The surface our antibody Fv covered on KhpA, a bacterial RNA-binding protein, ran from a partly hydrophobic helical patch, across strands dotted with charged side chains, and out to a loop near the C-terminus. Every structure and every shift in binding here came from computation, and none was checked by measurement.

This was the target: MKDFVEYAVRALVDLPDEVSVEETVGEHEMAYRVKVHPTDLGKVIGRQGRTIQSLRGLLSGAAARQGKRGALELIEPPEGVPSGNGIAAS

And this was the starting design: VH: QVQLVQSGAEVKKPGSSVKVSCKASGYTFAYYVMSWVRQAPGQGLEWIGGILALSDEPNYNAKFQGRVTITVDKSTTTAYMELSSLRSEDTAVYFCARPRQQDFFSPLEVWGQGTTVTVSS VL: DIQMTQSPSSLSASVGDRVTITCKASQSIGSNLAWYQQKPGKAPKFLIYAADRLASGVPDRFSGSGSGTDFTLTISSLQPEDFATYFCQQYNSLSLTFGQGTKLEIK

Co-folded model of the target and the binder:
């Protein structure tokens, strides 16, 4: 599932090299913590949140086939990136 | 520490508009949705809408579509919610809230103190 | 919209009691459920996410369970500071929706 989530997110963004996915698999849960470059947040979320909702839906379905719940969190990139108030400069 | 500080209480007449502000600090404002929720006296909580600050893209509860405008000013890290054509049933406490995650599909982790809006003739 | 229905609407209990509050969604929300505590004149306080995960700083006497449509908040040994109104909230779909609340009062 990590490779699937990473592939999908990398395909949605302009800066795929800034994408990272951390997988945590427990007895009852498969969790994915996703970081993207700030300027790509809107592309992953999508209009009206439909893109991220669809991705979470697919993950949820796949996790359920293994008897587990799926979770995907969009998390803030590490501090030290010169992003100011959300406008990143490269 | 993350803080959301809202503008003061408002008393309005029916048919007018109100604009509530929410000043954010302690986090990167542009990286999160800001949501607005209201609570009428003695009632439950009702999501009004939210906005992704970086893309300036609002989403509204259909109940409020056409009467609500949610905006941000990234330079002052302030979100705004404007509700027009006010009626007595719009009397409520209005909260801004930042989600736990960066997107709309998230619990609301940090809340402003609330802004009381009273609509009366 | 997904309707969230809480039971009971009010509850009287004593310090030390085990308290259970339920929340039912009108359609499956997976585990996309949060719980909040609200005291009079205050903003809601975030307690639980993902149905069963405690927010930072929340005492372990609080627990959540459930998935799909049926969810439970449990307080294992009620403390004086726990008398409040509790809300569930789904975040599976927009619009976000809340249960009508359960008022927990001292007996």
């Amino acid at each position: 599932m990590k490779d699937f989530v990473e592939y999908a997110v990398r395909a949605l963004v302009d800066l795929p090299d800034e994408v990272s996915v951390e997988e945590t698999v427990g007895e009852h849960e498969m969790a994915y913590r996703v970081k993207v470059h700030p300027t790509d947040l809107g592309k992953v979320i999508g209009r009206q949140g439909r893109t991220i909702q669809s991705l979470r839906g697919l993950l949820s379905g796949a996790a359920a086939r293994q008897g587990k719940r799926g979770a995907l969190e969009l998390i803030e990139p590490p501090e030290g990136v010169p992003s100011g108030n959300g406008i990143a400069a490269s | 520490q993350v803080q959301l500080v809202q503008s003061g209480a408002e008393v309005k007449k029916p048919g007018s508009s109100v604009k509530v502000s929410c000043k954010a600090s302690g986090y990167t404002f542009a990286y999160y949705v800001m949501s607005w929720v209201r609570q009428a006296p003695g009632q439950g909580l009702e999501w009004i809408g939210g906005i992704l600050a970086l893309s300036d893209e609002p989403n509204y509860n259909a109940k409020f579509q056409g009467r609500v405008t949610i905006t941000v000013d990234k330079s002052t890290t302030t979100a705004y919610m404007e509700l027009s054509s006010l009626r007595s049933e719009d009397t409520a406490v209005y909260f801004c809230a930042r989600p736990r995650q960066q997107d709309f599909f998230s619990p609301l982790e940090v809340w402003g103190q609330g802004t009381t809006v009273t609509v009366s003739s | 919209d997904i309707q969230m229905t809480q039971s009971p609407s009010s509850l009287s209990a004593s310090v030390g009691d085990r308290v259970t509050i339920t929340c039912k969604a009108s359609q499956s929300i997976g585990s996309n459920l949060a719980w909040y505590q609200q005291k009079p004149g205050k903003a809601p306080k975030f307690l639980i996410y993902a149905a069963d995960r405690l927010a930072s700083g929340v005492p372990d006497r609080f627990s959540g369970s459930g998935s799909g449509t049926d969810f439970t908040l449990t307080i294992s040994s009620l403390q004086p500071e726990d008398f409040a109104t509790y809300f569930c909230q789904q975040y599976n779909s927009l619009s976000l929706t809340f249960g009508q609340g359960t008022k927990l009062e001292i007996k």

I numbered each chain sequentially, without an antibody scheme, and labelled binder residues VH or VL. At the start, CDR-H3 lay across the target's helical patch and neighbouring strand, CDR-H1 met its Glu76, and the light chain gathered around its Arg69. Each variant was built on, and compared with, the best design so far, which I called the template.

We began with VH T28Q and VH Q101K, which, according to the prediction, made the binder far worse at holding the target. VH Thr28 had hydrogen-bonded to target Glu76, and VH Gln101 to target Arg56 and the Leu74 backbone. The variant could not be placed reliably, so its contacts were unknown. Lysine may have been repelled by that arginine, but neither substitution could be blamed alone.

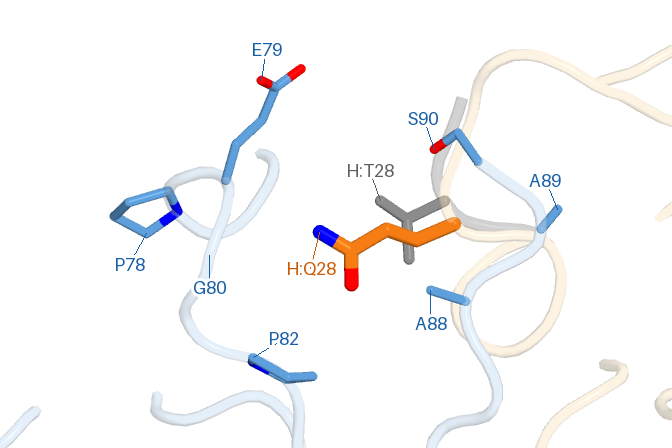
VH T28Q, with the old side chain gray, the new one orange, and target residues including Pro78, Glu79 and Pro82 blue. Throughout, dashed lines are the polar contacts of just the one model drawn; some don't hold up in repeat predictions, and the text doesn't count them.

The VL S31Y variant was predicted to bind more tightly than the template, and replaced it. Serine had both touched and hydrogen-bonded to target Arg69, whereas tyrosine simply lay against it. An aromatic ring offers arginine a broad face, which perhaps outweighed losing that hydrogen bond and the one between VH Thr28 and target Glu76.

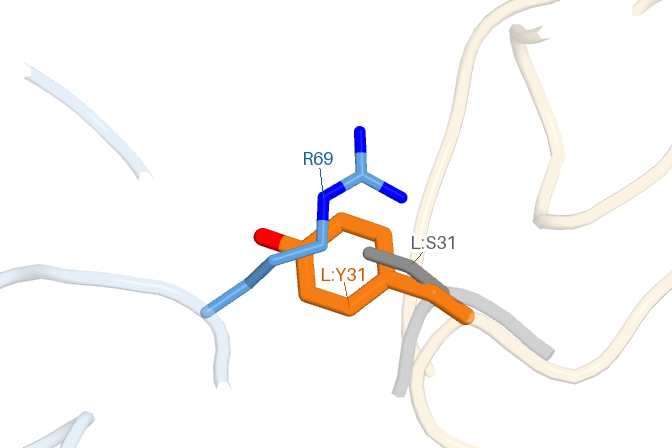
VL S31Y beside target Arg69.

With VH L54I and VH F104W, the modelled grip was tighter than before, and both were carried forward. Isoleucine kept leucine's contact with target Pro38 but let go of Thr39. Where phenylalanine had rested on target Ile45, tryptophan only grazed Ile45, Gln48 and Gly49.

The gains lay elsewhere: VH Glu57 hydrogen-bonded to the backbone of target Gln48, VH Asn59 settled against that residue, and VH Thr28 recovered its bond, although VH Leu52 left target Leu41. The benefit may have come from the loops reseating, and I could not divide it between the substitutions.

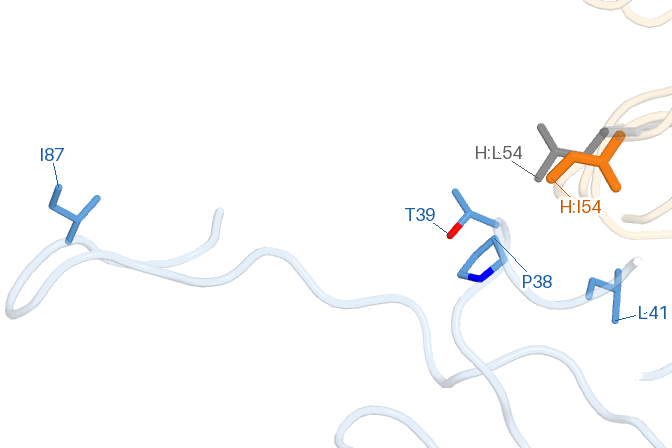
VH L54I with target Pro38, Thr39, Leu41 and Ile87.

In terms of predicted binding, VL S93H left the binder on par with the template. Serine and histidine alike only brushed target Gln53, so this CDR-L3 position seemed to contribute little.

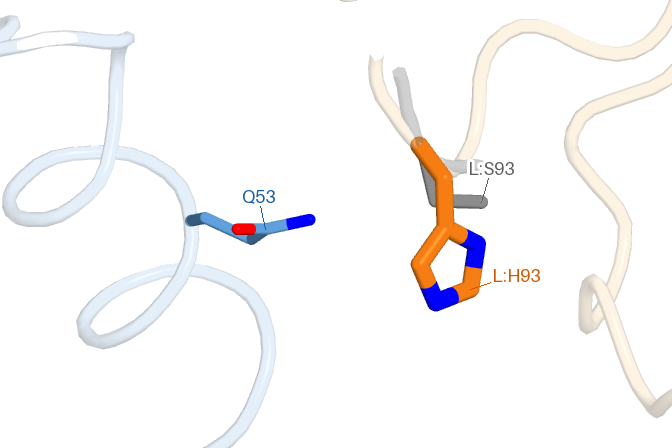
VL S93H beside target Gln53.

The computed affinity with VH F105D trailed that of the template. Phenylalanine had covered target Gly49, Ile52 and Gln53, while aspartate offered just a hydrogen bond to Gln53, and VH Asp103 lost touch with target Leu74. A carboxylate is costly to strip of water, and this uncharged patch probably gave too little back.

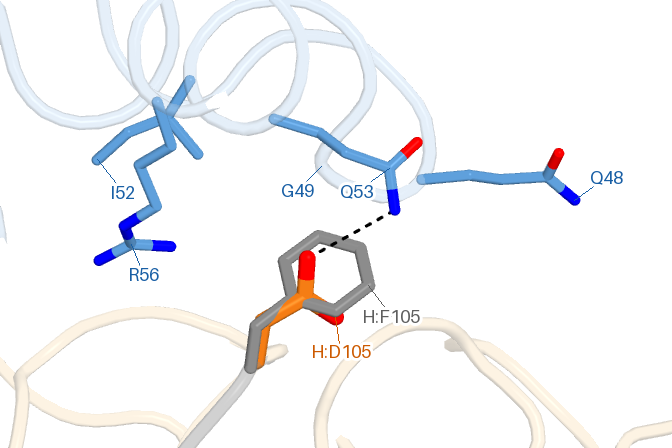
VH F105D with target Gly49, Ile52 and Gln53.

Our model estimated that VH Q102L boosted binding, and this variant became the template. In the middle of CDR-H3, glutamine had touched target Leu41, Leu74 and Ile75 and shared a backbone hydrogen bond with Leu74. Leucine kept only the packing against Leu74. VH Gln101 and VH Asp103 also lost their links to that residue, while VH Tyr31 reached target Leu41. So the contacts alone hardly explained the gain, though a nonpolar side chain plausibly suited this greasy spot better than an amide.

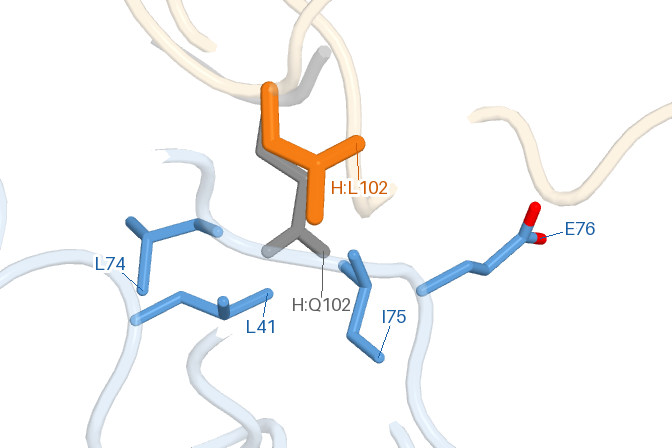
VH Q102L with target Leu41, Leu74, Ile75 and Glu76.

According to the prediction, VH A30I made the binder no better or worse at holding the target. Alanine had skimmed target Asn85, and isoleucine leaned on Ile87, while VH Tyr32 and VH Leu102 closed in on target Glu76. Perhaps the target's terminal loop was too mobile to reward extra contact. The template stood.

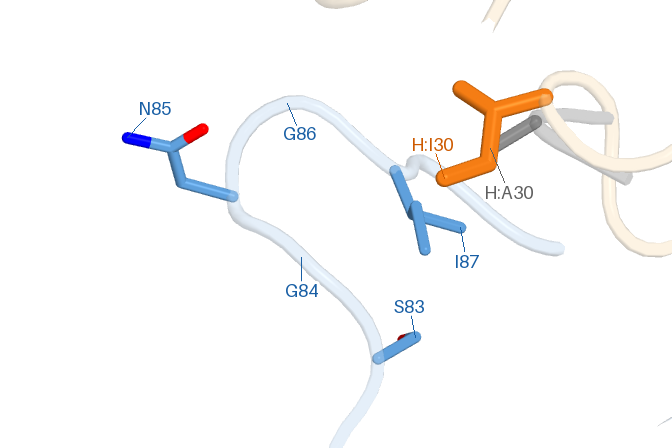
VH A30I with the target loop from Ser83 to Ile87.

The VH F105Q variant was expected to bind about as tightly as the template, and was set aside. Glutamine gave up the ring's contact with target Gly49, stayed against Gln53 and hydrogen-bonded to Arg56, while VL Leu94 met target Gln48. This suggested that aspartate's trouble had been its charge or shorter reach more than the missing ring.

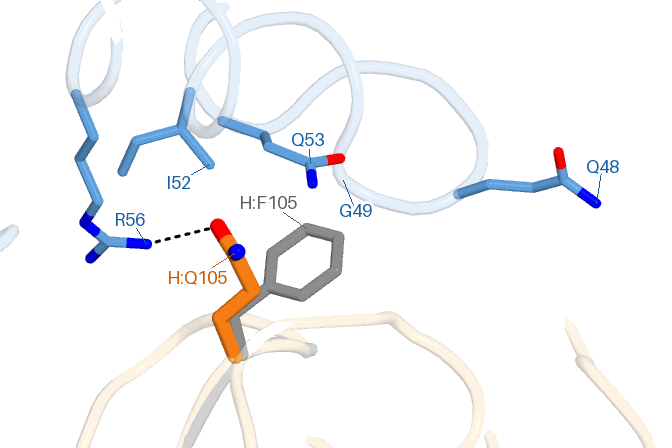
VH F105Q with target Gly49, Gln53 and Arg56.

The VH Y32W variant's modelled grip was no tighter or looser than before. Tryptophan preserved tyrosine's hydrogen bond to target Glu76 and pressed against that residue, a contact VH Leu102 also gained. But VH Thr28 lost its bond to the same glutamate, so the changes may have cancelled.

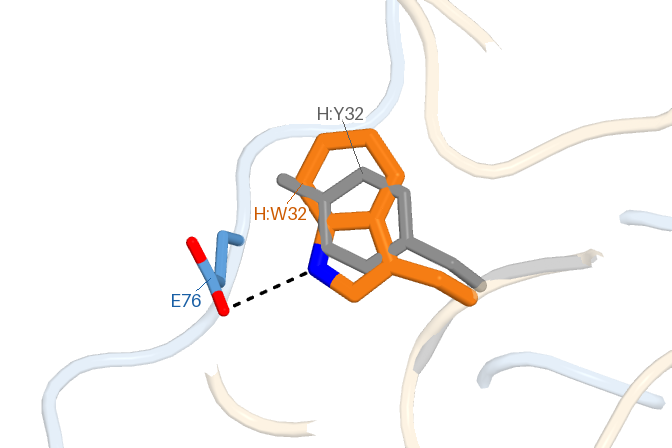
VH Y32W beside target Glu76.

Together, VH Q101N and VL Y31W put predicted binding on par with the template. The shorter asparagine lost glutamine's hydrogen bond to target Arg56 and scarcely reached it or Glu73. Tryptophan held target Arg69, as tyrosine had, and extended to Gly70, while VH Tyr32 drew against target Glu76. A loss might have offset a gain, or neither substitution mattered much. Neither was kept.

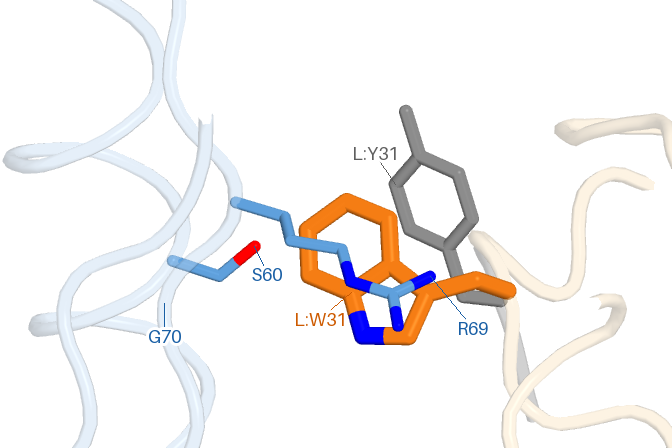
VL Y31W with target Ser60, Arg69 and Gly70.

The affinity computed for VL D52R fell below the template's. This CDR-L2 aspartate had formed a salt bridge with target Arg69, and arginine put a positive charge there instead. The backbone hydrogen bond from VL Ala50 to the same residue also disappeared. Turning attraction into repulsion was the likely cost.

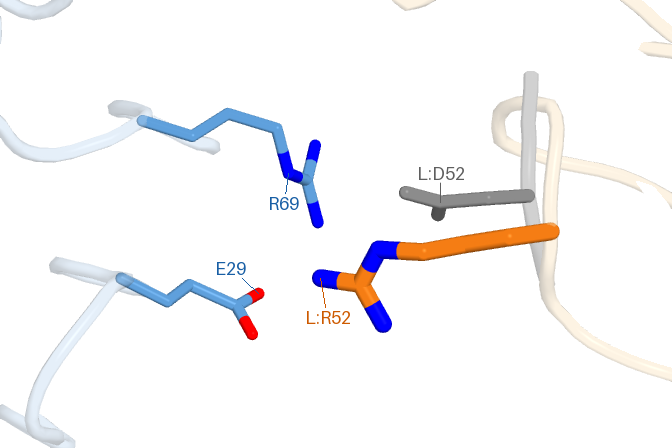
VL D52R with target Glu29 and Arg69.

Our model estimated that VH F105Y with VL R53Y left binding about the same, so the template stayed. VH Tyr105 kept the ring's contacts with target Gly49 and Gln53 and hydrogen-bonded to the backbone of Gln48, a residue VH Trp104 now leaned on. VL Tyr53 traded a salt bridge with target Glu29 for a hydrogen bond, but also removed a positive charge near target Arg69, possibly an even exchange.

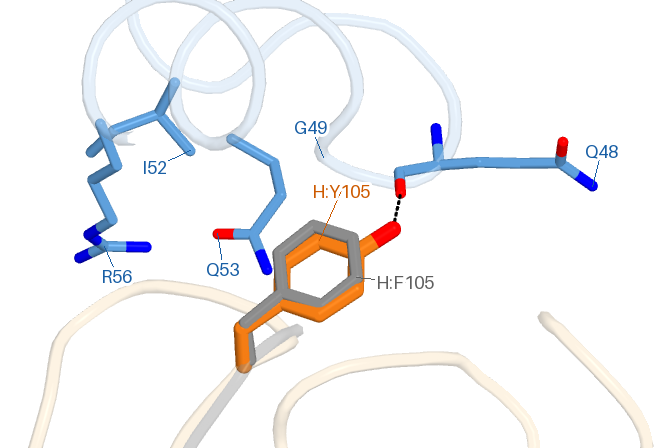
VH F105Y with target Gln48, Gly49 and Gln53.

VH Y27W, by the prediction, made the binder neither better nor worse at holding on. Neither ring made lasting contact with the target, so the added bulk in CDR-H1 apparently went unused.

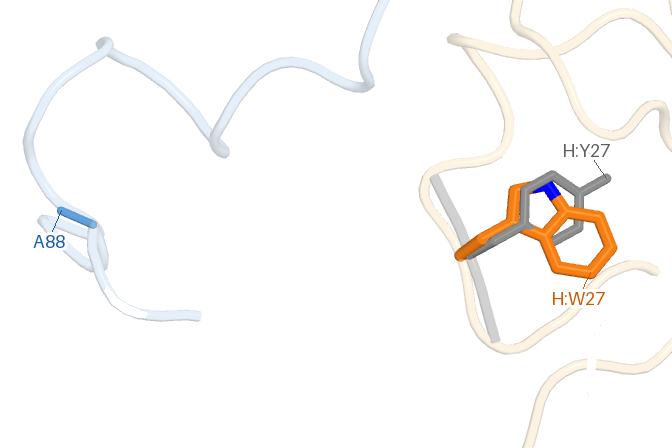
VH Y27W with target Ala88.

The complex with the VH R100A variant was modelled as about as tight as the template's. Arginine had formed a salt bridge with target Glu73, and alanine made no stable contact at all. Salt bridges open to water often yield little net energy, which may have been the case here.

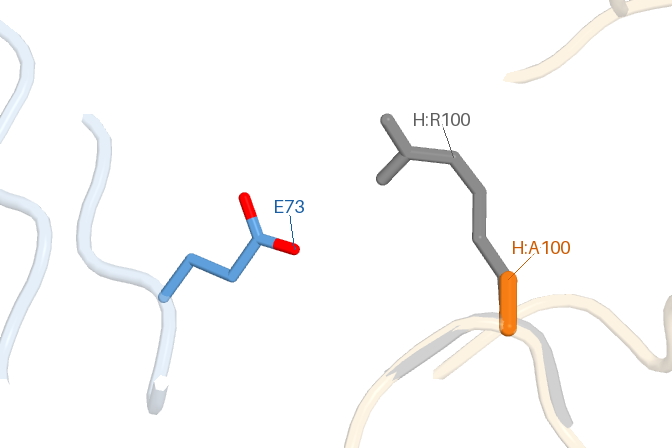
VH R100A beside target Glu73.

With VH A30H, the predicted grip was much as before. Histidine, like alanine, only grazed target Asn85, and closer contact between VH Tyr32 and target Glu76 brought no evident benefit. As with isoleucine, a larger side chain facing this loop seemed to earn nothing.

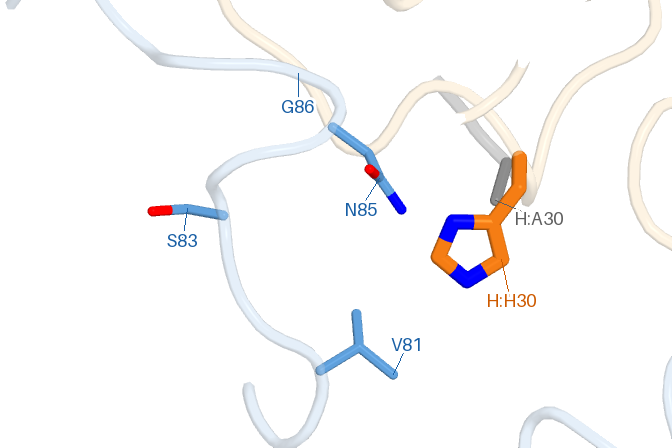
VH A30H with target Val81, Ser83, Asn85 and Gly86.

VH G26H left the binder level with the template in expected binding. Glycine had no persistent partner, while histidine reached target Ser90, the very end of the chain and probably too flexible to be an anchor.

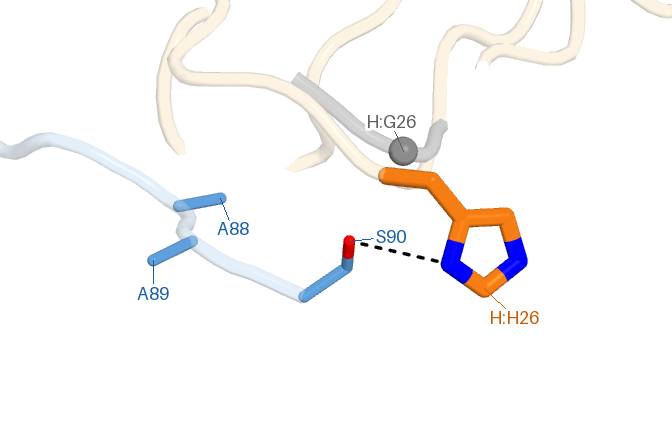
VH G26H with target Ala88, Ala89 and Ser90.

The best design overall therefore carried VL S31Y with VH L54I, F104W and Q102L. It was predicted to bind far better than the start, and its interface was modelled with confidence.

This was its sequence: VH: QVQLVQSGAEVKKPGSSVKVSCKASGYTFAYYVMSWVRQAPGQGLEWIGGILAISDEPNYNAKFQGRVTITVDKSTTTAYMELSSLRSEDTAVYFCARPRQLDWFSPLEVWGQGTTVTVSS VL: DIQMTQSPSSLSASVGDRVTITCKASQSIGYNLAWYQQKPGKAPKFLIYAADRLASGVPDRFSGSGSGTDFTLTISSLQPEDFATYFCQQYNSLSLTFGQGTKLEIK

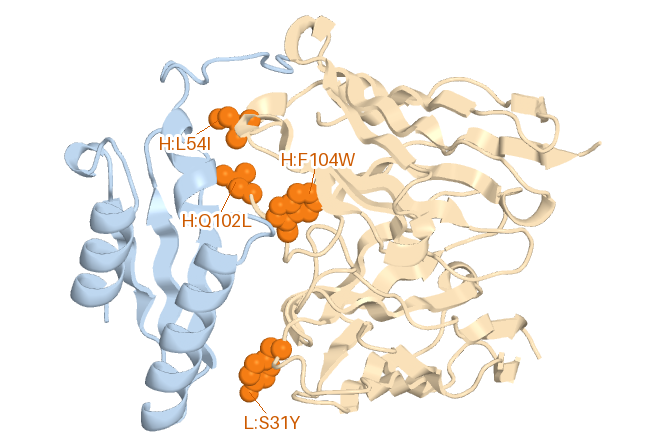
The final complex, with the target pale blue, the binder pale orange, and side chains that differ from the start as orange spheres.

So what did this target want? Around its Arg69, the predictions favored an aromatic ring at VL 31 and an acidic side chain at VL 52. Against its Leu74, they favored a nonpolar leucine at VH 102, and over its Gly49 and Gln53, an uncharged residue at VH 105, whether ring or amide. Isoleucine at VH 54 and tryptophan at VH 104 were supported only as a pair. The best model also retained hydrogen bonds from CDR-H1 to target Glu76, and held target Arg56 through VH Gln101 and VH Asp103, though that aspartate was never varied.

The predictions were indifferent to extra bulk at VH 26, 27 and 30, and to the salt bridge from VH 100. What they disfavored was positive charge at VL 52, negative charge at VH 105 and, most strongly, lysine at VH 101 combined with glutamine at VH 28.